Q: How can a nanobody grip a site where greasy side chains lie among charged ones? Covering a hydrophobic patch is generally favorable, but taking water away from a charge is costly unless a partner replaces it. The target here is a histidine kinase, possibly just one domain of it.

Target sequence: MQPLIDALIFIVDDDASVREALAWLLRSRRLASEHFASADAFTARLEESTAFLNQPRCLLLDVRMPGTSGLALFERLADAGQLGEMPVIFLTGHADVPTAVEAVKRGAFDFCEKPFSDNALVDRIEQALQLSQTAIDVRRERQRIQQRLAELTEREREVLRRVVRGLPNKLIADELSISVRTVEVHRARVFDKMEVKSAVELANLLRGAES

Starting nanobody: QVQLQESGGGLVQAGGSLRLSCAASGRTDIIVHMGWYRQAPGKEREFVATILPVGIIFYADSVKGRFTISRDNAKNTVYLQMNSLKPEDTAVYYCAAGSPGGRSMNVEDVDGLSYWGQGTQVTVSS

Modelled complex:
Amino acid sequence: MQPLIDALIFIVDDDASVREALAWLLRSRRLASEHFASADAFTARLEESTAFLNQPRCLLLDVRMPGTSGLALFERLADAGQLGEMPVIFLTGHADVPTAVEAVKRGAFDFCEKPFSDNALVDRIEQALQLSQTAIDVRRERQRIQQRLAELTEREREVLRRVVRGLPNKLIADELSISVRTVEVHRARVFDKMEVKSAVELANLLRGAES
Amino acid sequence: QVQLQESGGGLVQAGGSLRLSCAASGRTDIIVHMGWYRQAPGKEREFVATILPVGIIFYADSVKGRFTISRDNAKNTVYLQMNSLKPEDTAVYYCAAGSPGGRSMNVEDVDGLSYWGQGTQVTVSS
């Protein structure tokens, strides 16, 4: 279980009493939070700093708000591909439950109807934070693989592409108009730089990076 | 690195039932939902049913009331119980899984799913 002491909970709700109740709950559970009365204030915060980029995080989001609604904000976050690293839990009134269910289909993590149980909400937050941490880990692993790929020469990339297709060295040599010995040198360099020992291992590594 | 393996397809008469299974292996910790999709001949792949980690379930309108999705978390397996089958249900049924790094978290967005099984044929004869 990953420790959650560096986690960050964003709260967007125009109701000051809800924000105050959530602030008390999260403080009592030692969960750091930042609170916003509007979607626009939250958006400005995201644009101001990316220091939280590697922190597991989630968003507690009211469905109805003046100005930019919670649904409109959610749709922007979904379109920007941000729902994996910052899962959204909607806080909803009874009349908005059908809307919240549709949002879950569209990628929201969950919803909680107001008034909510403290323990049930914290359980959902902790699950959302675990998803966030997993998504961050996936992105960091993908970035590491991309850094190794960036160290390859263009010729090594040409060899890599053919190795992952399963071509034997002779066919690689024929396609690239070089000797088999030259292919062997480039292949060894690719395996060394990519930190793999086989073509199968290389193919598996690159499949993971695409996901 | 997630591998999905479907089983349970086959030939069945209209009105009959089949139960599909999909077992996940590998990096199952990155699966955010698993579901069933199908592709009839000459048609695009379409959503059938999905189950989210929190237990919320969605069905396509065409299968509501006839199909039931369930899961066994200990086995990393999802099941699709298909009852009252119709010839229109004839398709290759695919298991698919979303991941946090996927293109879309929308369960109905076929292009957003990160992992796919090879598919299992379901044929419903009249």
């Amino acid at each position: 279980m990953q420790p959650l002491i560096d986690a960050l909970i964003f709260i967007v709700d125009d109701d000051a009493s809800v924000r105050e109740a959530l602030a008390w709950l999260l403080r009592s559970r030692r969960l750091a939070s930042e609170h916003f009365a509007s979607a626009d204030a939250f958006t400005a915060r995201l644009e101001e700093s990316t220091a939280f980029l590697n922190q597991p995080r989630c968003l507690l989001l009211d469905v109805r708000m003046p100005g930019t609604s919670g649904l409109a904000l959610f749709e922007r976050l979904a379109d920007a591909g941000q729902l994996g690293e910052m899962p959204v839990i909607f806080l909803t009134g009874h009349a908005d439950v059908p809307t919240a269910v549709e949002a879950v289909k569209r990628g929201a993590f969950d919803f909680c109807e107001k008034p909510f149980s403290d323990n049930a909400l914290v359980d959902r937050i902790e699950q959302a934070l675990q998803l966030s941490q997993t998504a961050i880990d996936v992105r960091r692993e993908r970035q590491r693989i991309q850094q190794r790929l960036a160290e390859l020469t263009e010729r090594e990339r040409e060899v890599l592409r053919r190795v992952v297709r399963g071509l034997p060295n002779k066919l690689i040599a024929d396609e690239l108009s070089i000797s088999v010995r030259t292919v062997e040198v480039h292949r060894a360099r690719v395996f060394d730089k990519m930190e793999v020992k086989s073509a199968v291992e290389l193919a598996n590594l690159l499949r993971g990076a695409e996901s | 690195q997630v591998q999905l393996q479907e089983s349970g397809g086959g030939l069945v008469q209209a009105g009959g039932s089949l139960r599909l299974s999909c077992a996940a292996s590998g990096r199952t910790d990155i699966i955010v939902h698993m579901g069933w999709y199908r592709q009839a001949p000459g048609k695009e792949r379409e959503f059938v049913a999905t189950i989210l980690p929190v237990g919320i379930i969605f069905y396509a309108d065409s299968v509501k009331g006839r199909f039931t999705i369930s899961r066994d978390n200990a086995k990393n397996t999802v099941y699709l119980q298909m009852n009252s089958l119709k010839p229109e249900d004839t398709a290759v049924y695919y298991c698919a899984a979303g991941s946090p790094g996927g293109r879309s978290m929308n369960v109905e967005d076929v292009d957003g799913l990160s992992y796919w099984g090879q598919g299992t044929q379901v044929t419903v004869s009249s």

A: The site spans helices, loops and a strand, with valine, leucine and phenylalanine alongside lysine, arginine and aspartate. Every structure and outcome here is a prediction, and none rests on a binding measurement. Residues are numbered sequentially along each chain, without an antibody numbering scheme.

Q: What happens with the change of binder Pro100 to Val, in CDR3?

A: The proline rests against Leu131 and Ala135 on a target helix. With valine, the modelled interface improves greatly, and this variant becomes the parent sequence. Valine keeps those contacts and adds target Thr134, while binder Val107 now settles against target Lys105. The branched side chain probably fits the helix better, and losing proline's ring may let the loop adjust.

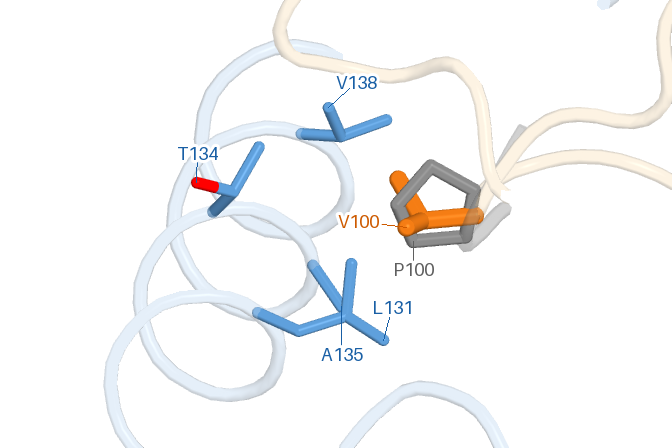
Pro100 to Val beside target Leu131, Thr134, Ala135 and Val138, with the old side chain gray, the new one orange and target residues blue. In every panel, a dashed line is a polar contact in that particular model; only those that persist from model to model count as bonds in the text.

Q: What about Arg27 to Tyr in the binder's CDR1?

A: Arginine only grazes target Thr134 and Val138. The modelled interface deteriorates, so the change is dropped. Tyrosine brushes Thr134 alone, suggesting that its ring finds little to cover.

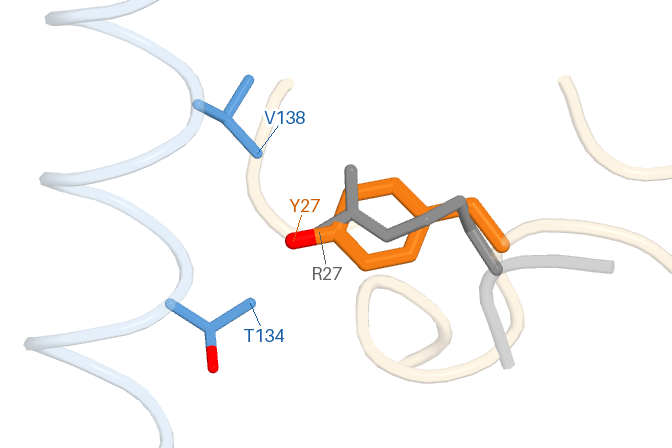
Arg27 to Tyr, with target Thr134 and Val138.

Q: And Val32 to Tyr, in the same loop?

A: Valine lies against target Leu131. The modelled interface holds about level, and the parent sequence keeps valine. Tyrosine also meets Leu131, and binder Gln1 gains a hydrogen bond to target Arg207, but these apparently offer no net advantage.

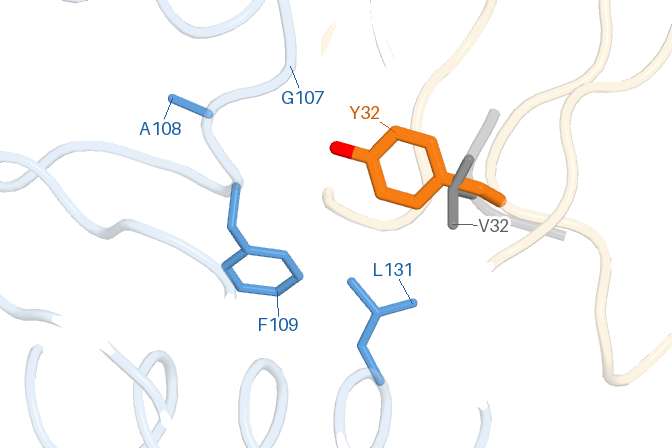
Val32 to Tyr, with target Gly107, Ala108, Phe109 and Leu131.

Q: How does binder Arg27 to Val fare?

A: This replaces the arginine that skims target Thr134 and Val138. The modelled interface deteriorates sharply, and arginine stays. Valine makes no lasting target contact. Arginine's reach or charge may matter, since tyrosine also does worse, but such light contacts do not explain so large a loss.

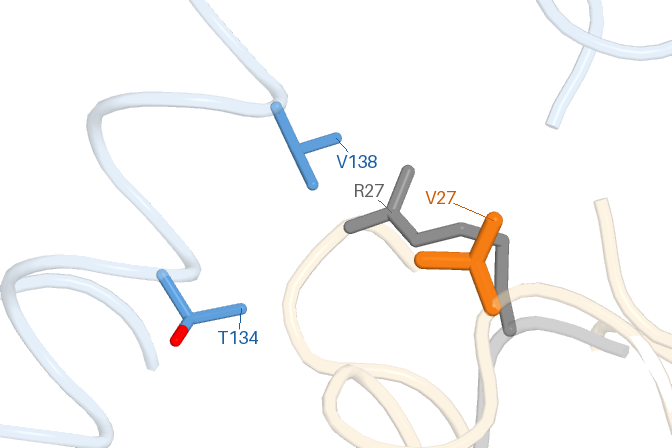
Arg27 to Val, with target Thr134 and Val138.

Q: What does Met105 to Tyr do in the binder's CDR3?

A: Methionine has only glancing contact with target Leu83, Gly84, Lys105, Arg106 and Gly107. Here the modelled interface improves, and tyrosine joins Val100 in the parent sequence. It sits against target Gly84. Glycine leaves its backbone accessible, which may suit a flat ring better than a flexible chain.

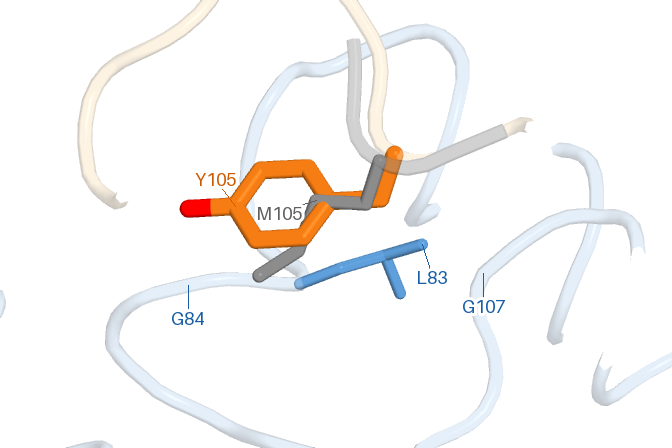
Met105 to Tyr, with target Leu83, Gly84 and Gly107.

Q: What follows from changing binder Val100 to Lys?

A: In the current parent sequence, valine covers target Leu131, Thr134, Ala135 and Val138. With lysine the modelled interface deteriorates severely, so valine remains. No reliable bound arrangement is predicted, leaving no new contacts to describe. A plausible cause is the cost of placing a charge on a mostly nonpolar patch.

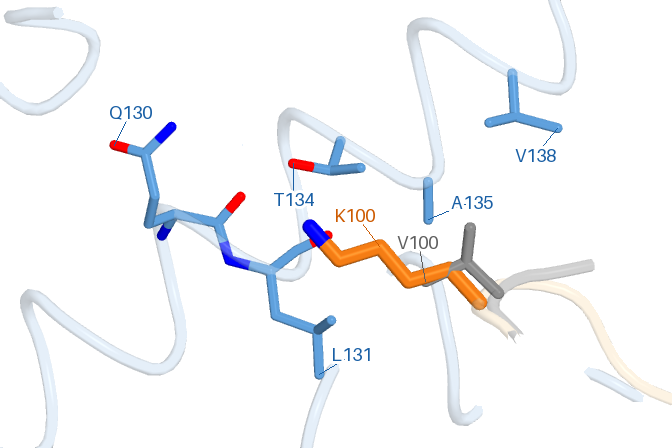
Val100 to Lys, overlaid on the parent sequence's pose, with target Gln130, Leu131, Thr134, Ala135 and Val138.

Q: How about a variant combining Leu52 to Thr in CDR2 with Gly98 to Ala in CDR3?

A: The leucine just brushes target Val104, and the glycine has no persistent target contact. The modelled interface improves, and both changes enter the parent sequence. Threonine still only grazes Val104, and alanine gains no steady partner. Elsewhere, binder Tyr105 now leans on target Leu83, while binder Val32 loses its packing against target Leu131. The benefit may come through loop shape, since alanine restricts the backbone more than glycine, but neither change can be credited alone.

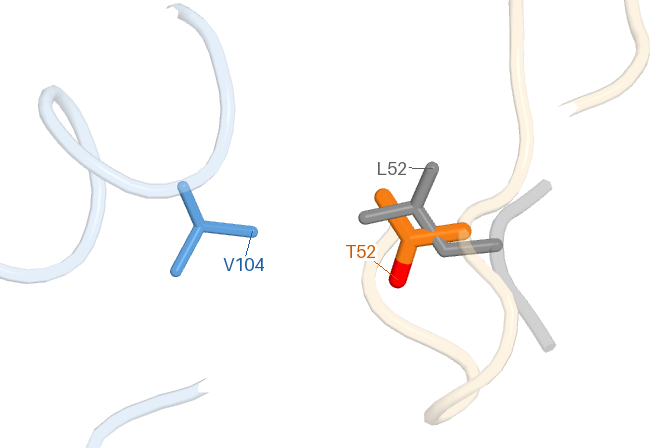
Leu52 to Thr, with target Val104.

Q: And binder Val100 to Arg?

A: Valine sits on the target patch of Leu131, Thr134, Ala135 and Val138. The modelled interface deteriorates greatly, and the variant is set aside. As with lysine, the binder cannot be placed with confidence. Together these variants suggest that a long, positively charged side chain is a poor match here.

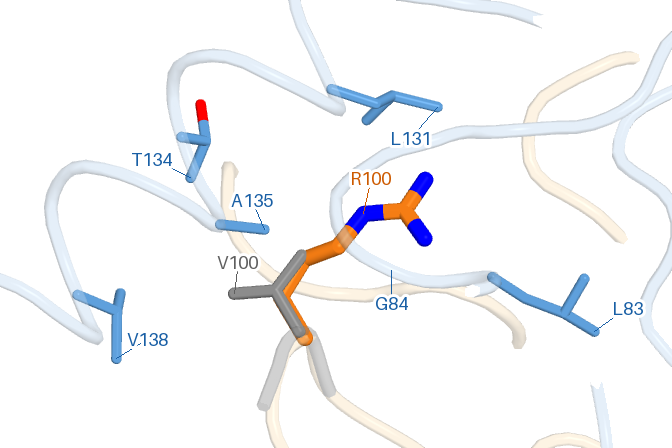
Val100 to Arg, with target Leu83, Gly84, Leu131, Thr134, Ala135 and Val138.

Q: What comes of Ile56 to Leu in the binder's CDR2?

A: Isoleucine touches target Val104. The swap leaves the modelled interface much the same and is not kept. Leucine reaches target Phe111 as well as Val104, but these similarly sized hydrophobic side chains seem to do equivalent work.

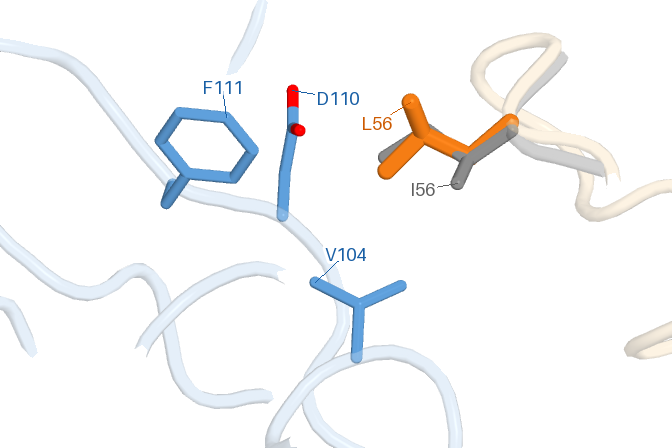
Ile56 to Leu, with target Val104, Asp110 and Phe111.

Q: What about Val54 to Gly, nearby in that loop?

A: Valine nestles against target Phe109, Asp110 and Arg124. The modelled interface is essentially unchanged, and the parent sequence stands. Glycine retains only a faint contact with Asp110, so valine's packing may contribute little, or added backbone freedom may offset its loss.

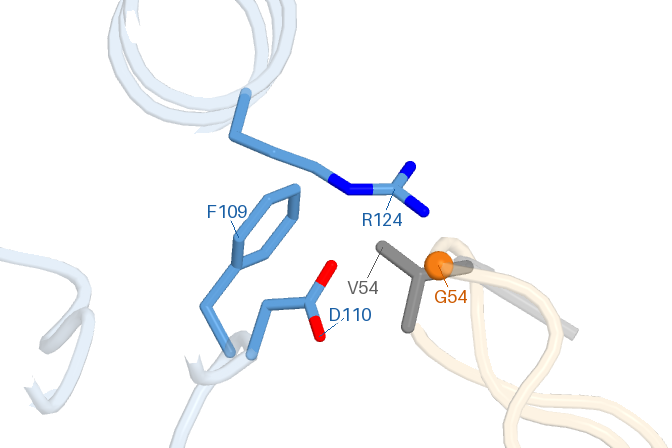
Val54 to Gly, with target Phe109, Asp110 and Arg124.

Q: And binder Val54 to Asn?

A: The starting contacts are again target Phe109, Asp110 and Arg124. The modelled interface neither improves nor deteriorates appreciably, so valine stays. Asparagine lies against Phe109 and Asp110, with hydrogen bonds to the Phe109 backbone and to Asp110. Those bonds may only repay the ones each group gives up with water.

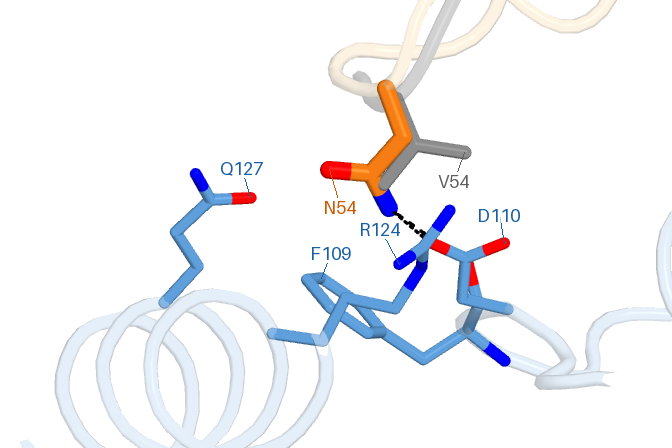
Val54 to Asn, with target Phe109, Asp110, Arg124 and Gln127.

Q: How does Phe58 to Gln, also in CDR2, turn out?

A: The ring spans Val101, Val104 and Lys105 on a target helix. Under this change the modelled interface deteriorates, and phenylalanine is retained. Glutamine holds on to Lys105 only. Binder Ile56 shifts from target Val104 to Asp110, binder Val54 trades target Asp110 for Gln127, and binder Glu108 stops packing against target Lys105. The ring probably both covers the target's valines and helps position the surrounding binder residues.

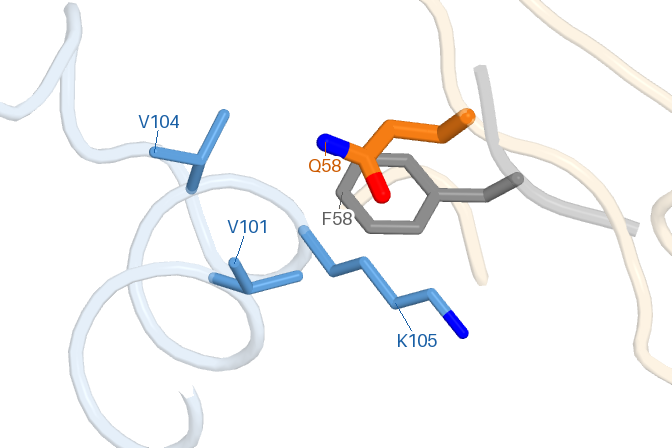
Phe58 to Gln, with target Val101, Val104 and Lys105.

Q: What is the effect of binder Val54 to His?

A: Valine's partners are target Phe109, Asp110 and Arg124. The modelled interface stays comparable, and the change is not carried forward. Histidine contacts target Phe109, Asp110 and Gln127, hydrogen bonding to Gln127. Alongside glycine and asparagine, this points to a tolerant position.

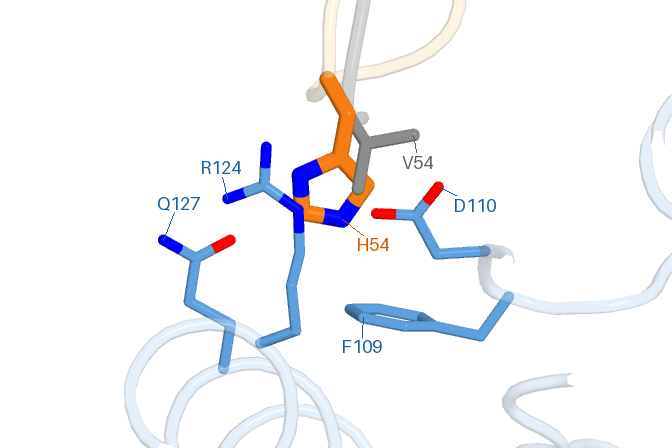
Val54 to His, with target Phe109, Asp110, Arg124 and Gln127.

Q: And binder Ile56 to Phe?

A: Isoleucine rests on target Val104. With the ring in its place the modelled interface is about as good, and isoleucine remains. Phenylalanine extends across target Val104, Asp110 and Phe111. Since leucine also reaches further without benefit, covering Val104 may be all this position needs to do.

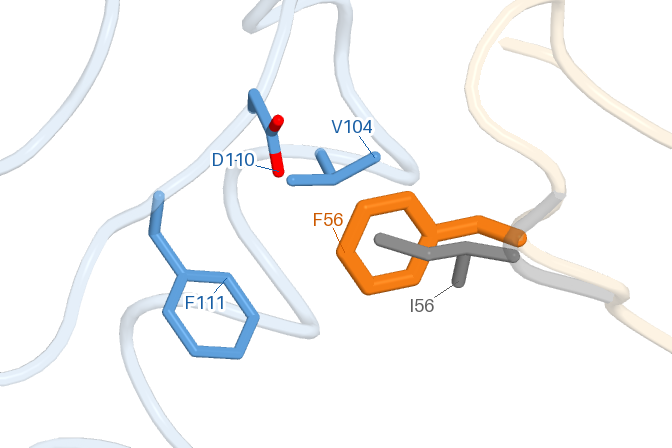
Ile56 to Phe, with target Val104, Asp110 and Phe111.

Q: What about Phe58 to Asn in CDR2 together with Val107 to Leu in CDR3?

A: Phenylalanine covers target Val101, Val104 and Lys105. Binder Val107 presses against that same lysine, and their backbones share a hydrogen bond. The modelled interface deteriorates steeply, and neither change is kept. The predicted placement is too uncertain to give new contacts. Losing the ring probably contributes, given the glutamine variant, but the leucine's share cannot be separated.

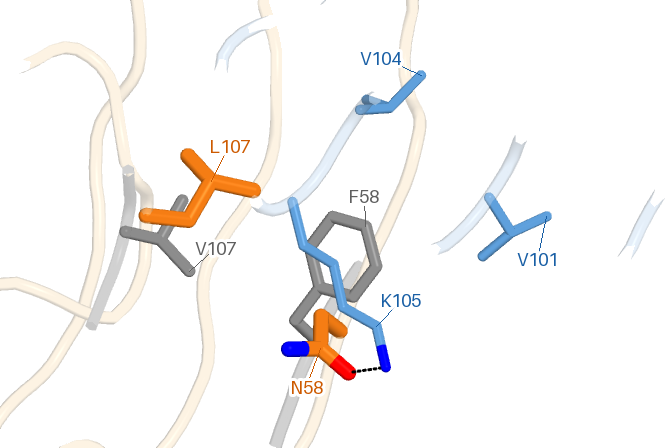
Phe58 to Asn and Val107 to Leu, with target Val101, Val104 and Lys105.

Q: Which variant ranks highest overall?

A: It is the one carrying Pro100 to Val, Met105 to Tyr, Leu52 to Thr and Gly98 to Ala. Its modelled interface improves greatly on that of the starting nanobody and is predicted with confidence.

Final nanobody: QVQLQESGGGLVQAGGSLRLSCAASGRTDIIVHMGWYRQAPGKEREFVATITPVGIIFYADSVKGRFTISRDNAKNTVYLQMNSLKPEDTAVYYCAAASVGGRSYNVEDVDGLSYWGQGTQVTVSS

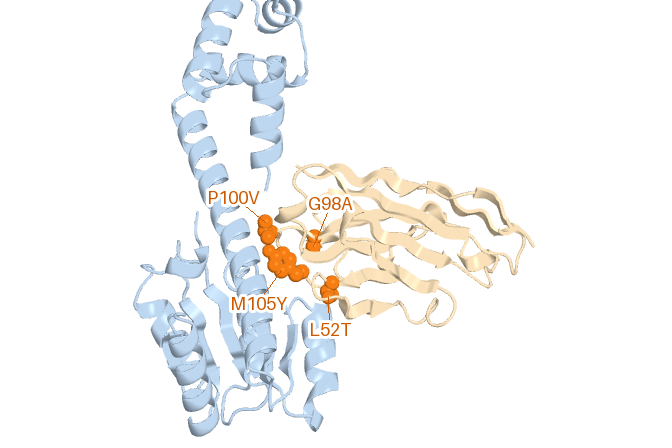
The whole final complex, with the target pale blue, the binder pale orange and side chains that differ from the start as orange spheres.

Q: What does this target want from a binder?

A: The predictions favor nonpolar cover for its helical patches: a compact valine at binder position 100 against target Leu131, Thr134, Ala135 and Val138, and phenylalanine at 58 over target Val101, Val104 and Lys105. They also favor tyrosine at binder position 105 against target Leu83 and Gly84, and binder Thr52 and Ala98 as a pair.

Target Lys105 shows how a charged residue can be accommodated. Binder Glu108 forms a salt bridge with it, and binder Val107 supplies packing and a backbone hydrogen bond, while binder Asn106 lies against neighboring target Arg106. No variant isolates what those binder residues contribute.

Binder position 56 accepts isoleucine, leucine or phenylalanine, and 54 tolerates tiny or polar residues, with no predicted gain from extra contacts or hydrogen bonds. The predictions argue against long, positively charged side chains at binder position 100, a polar amide in place of the ring at 58, and tyrosine or valine in place of binder Arg27, however lightly it touches the target.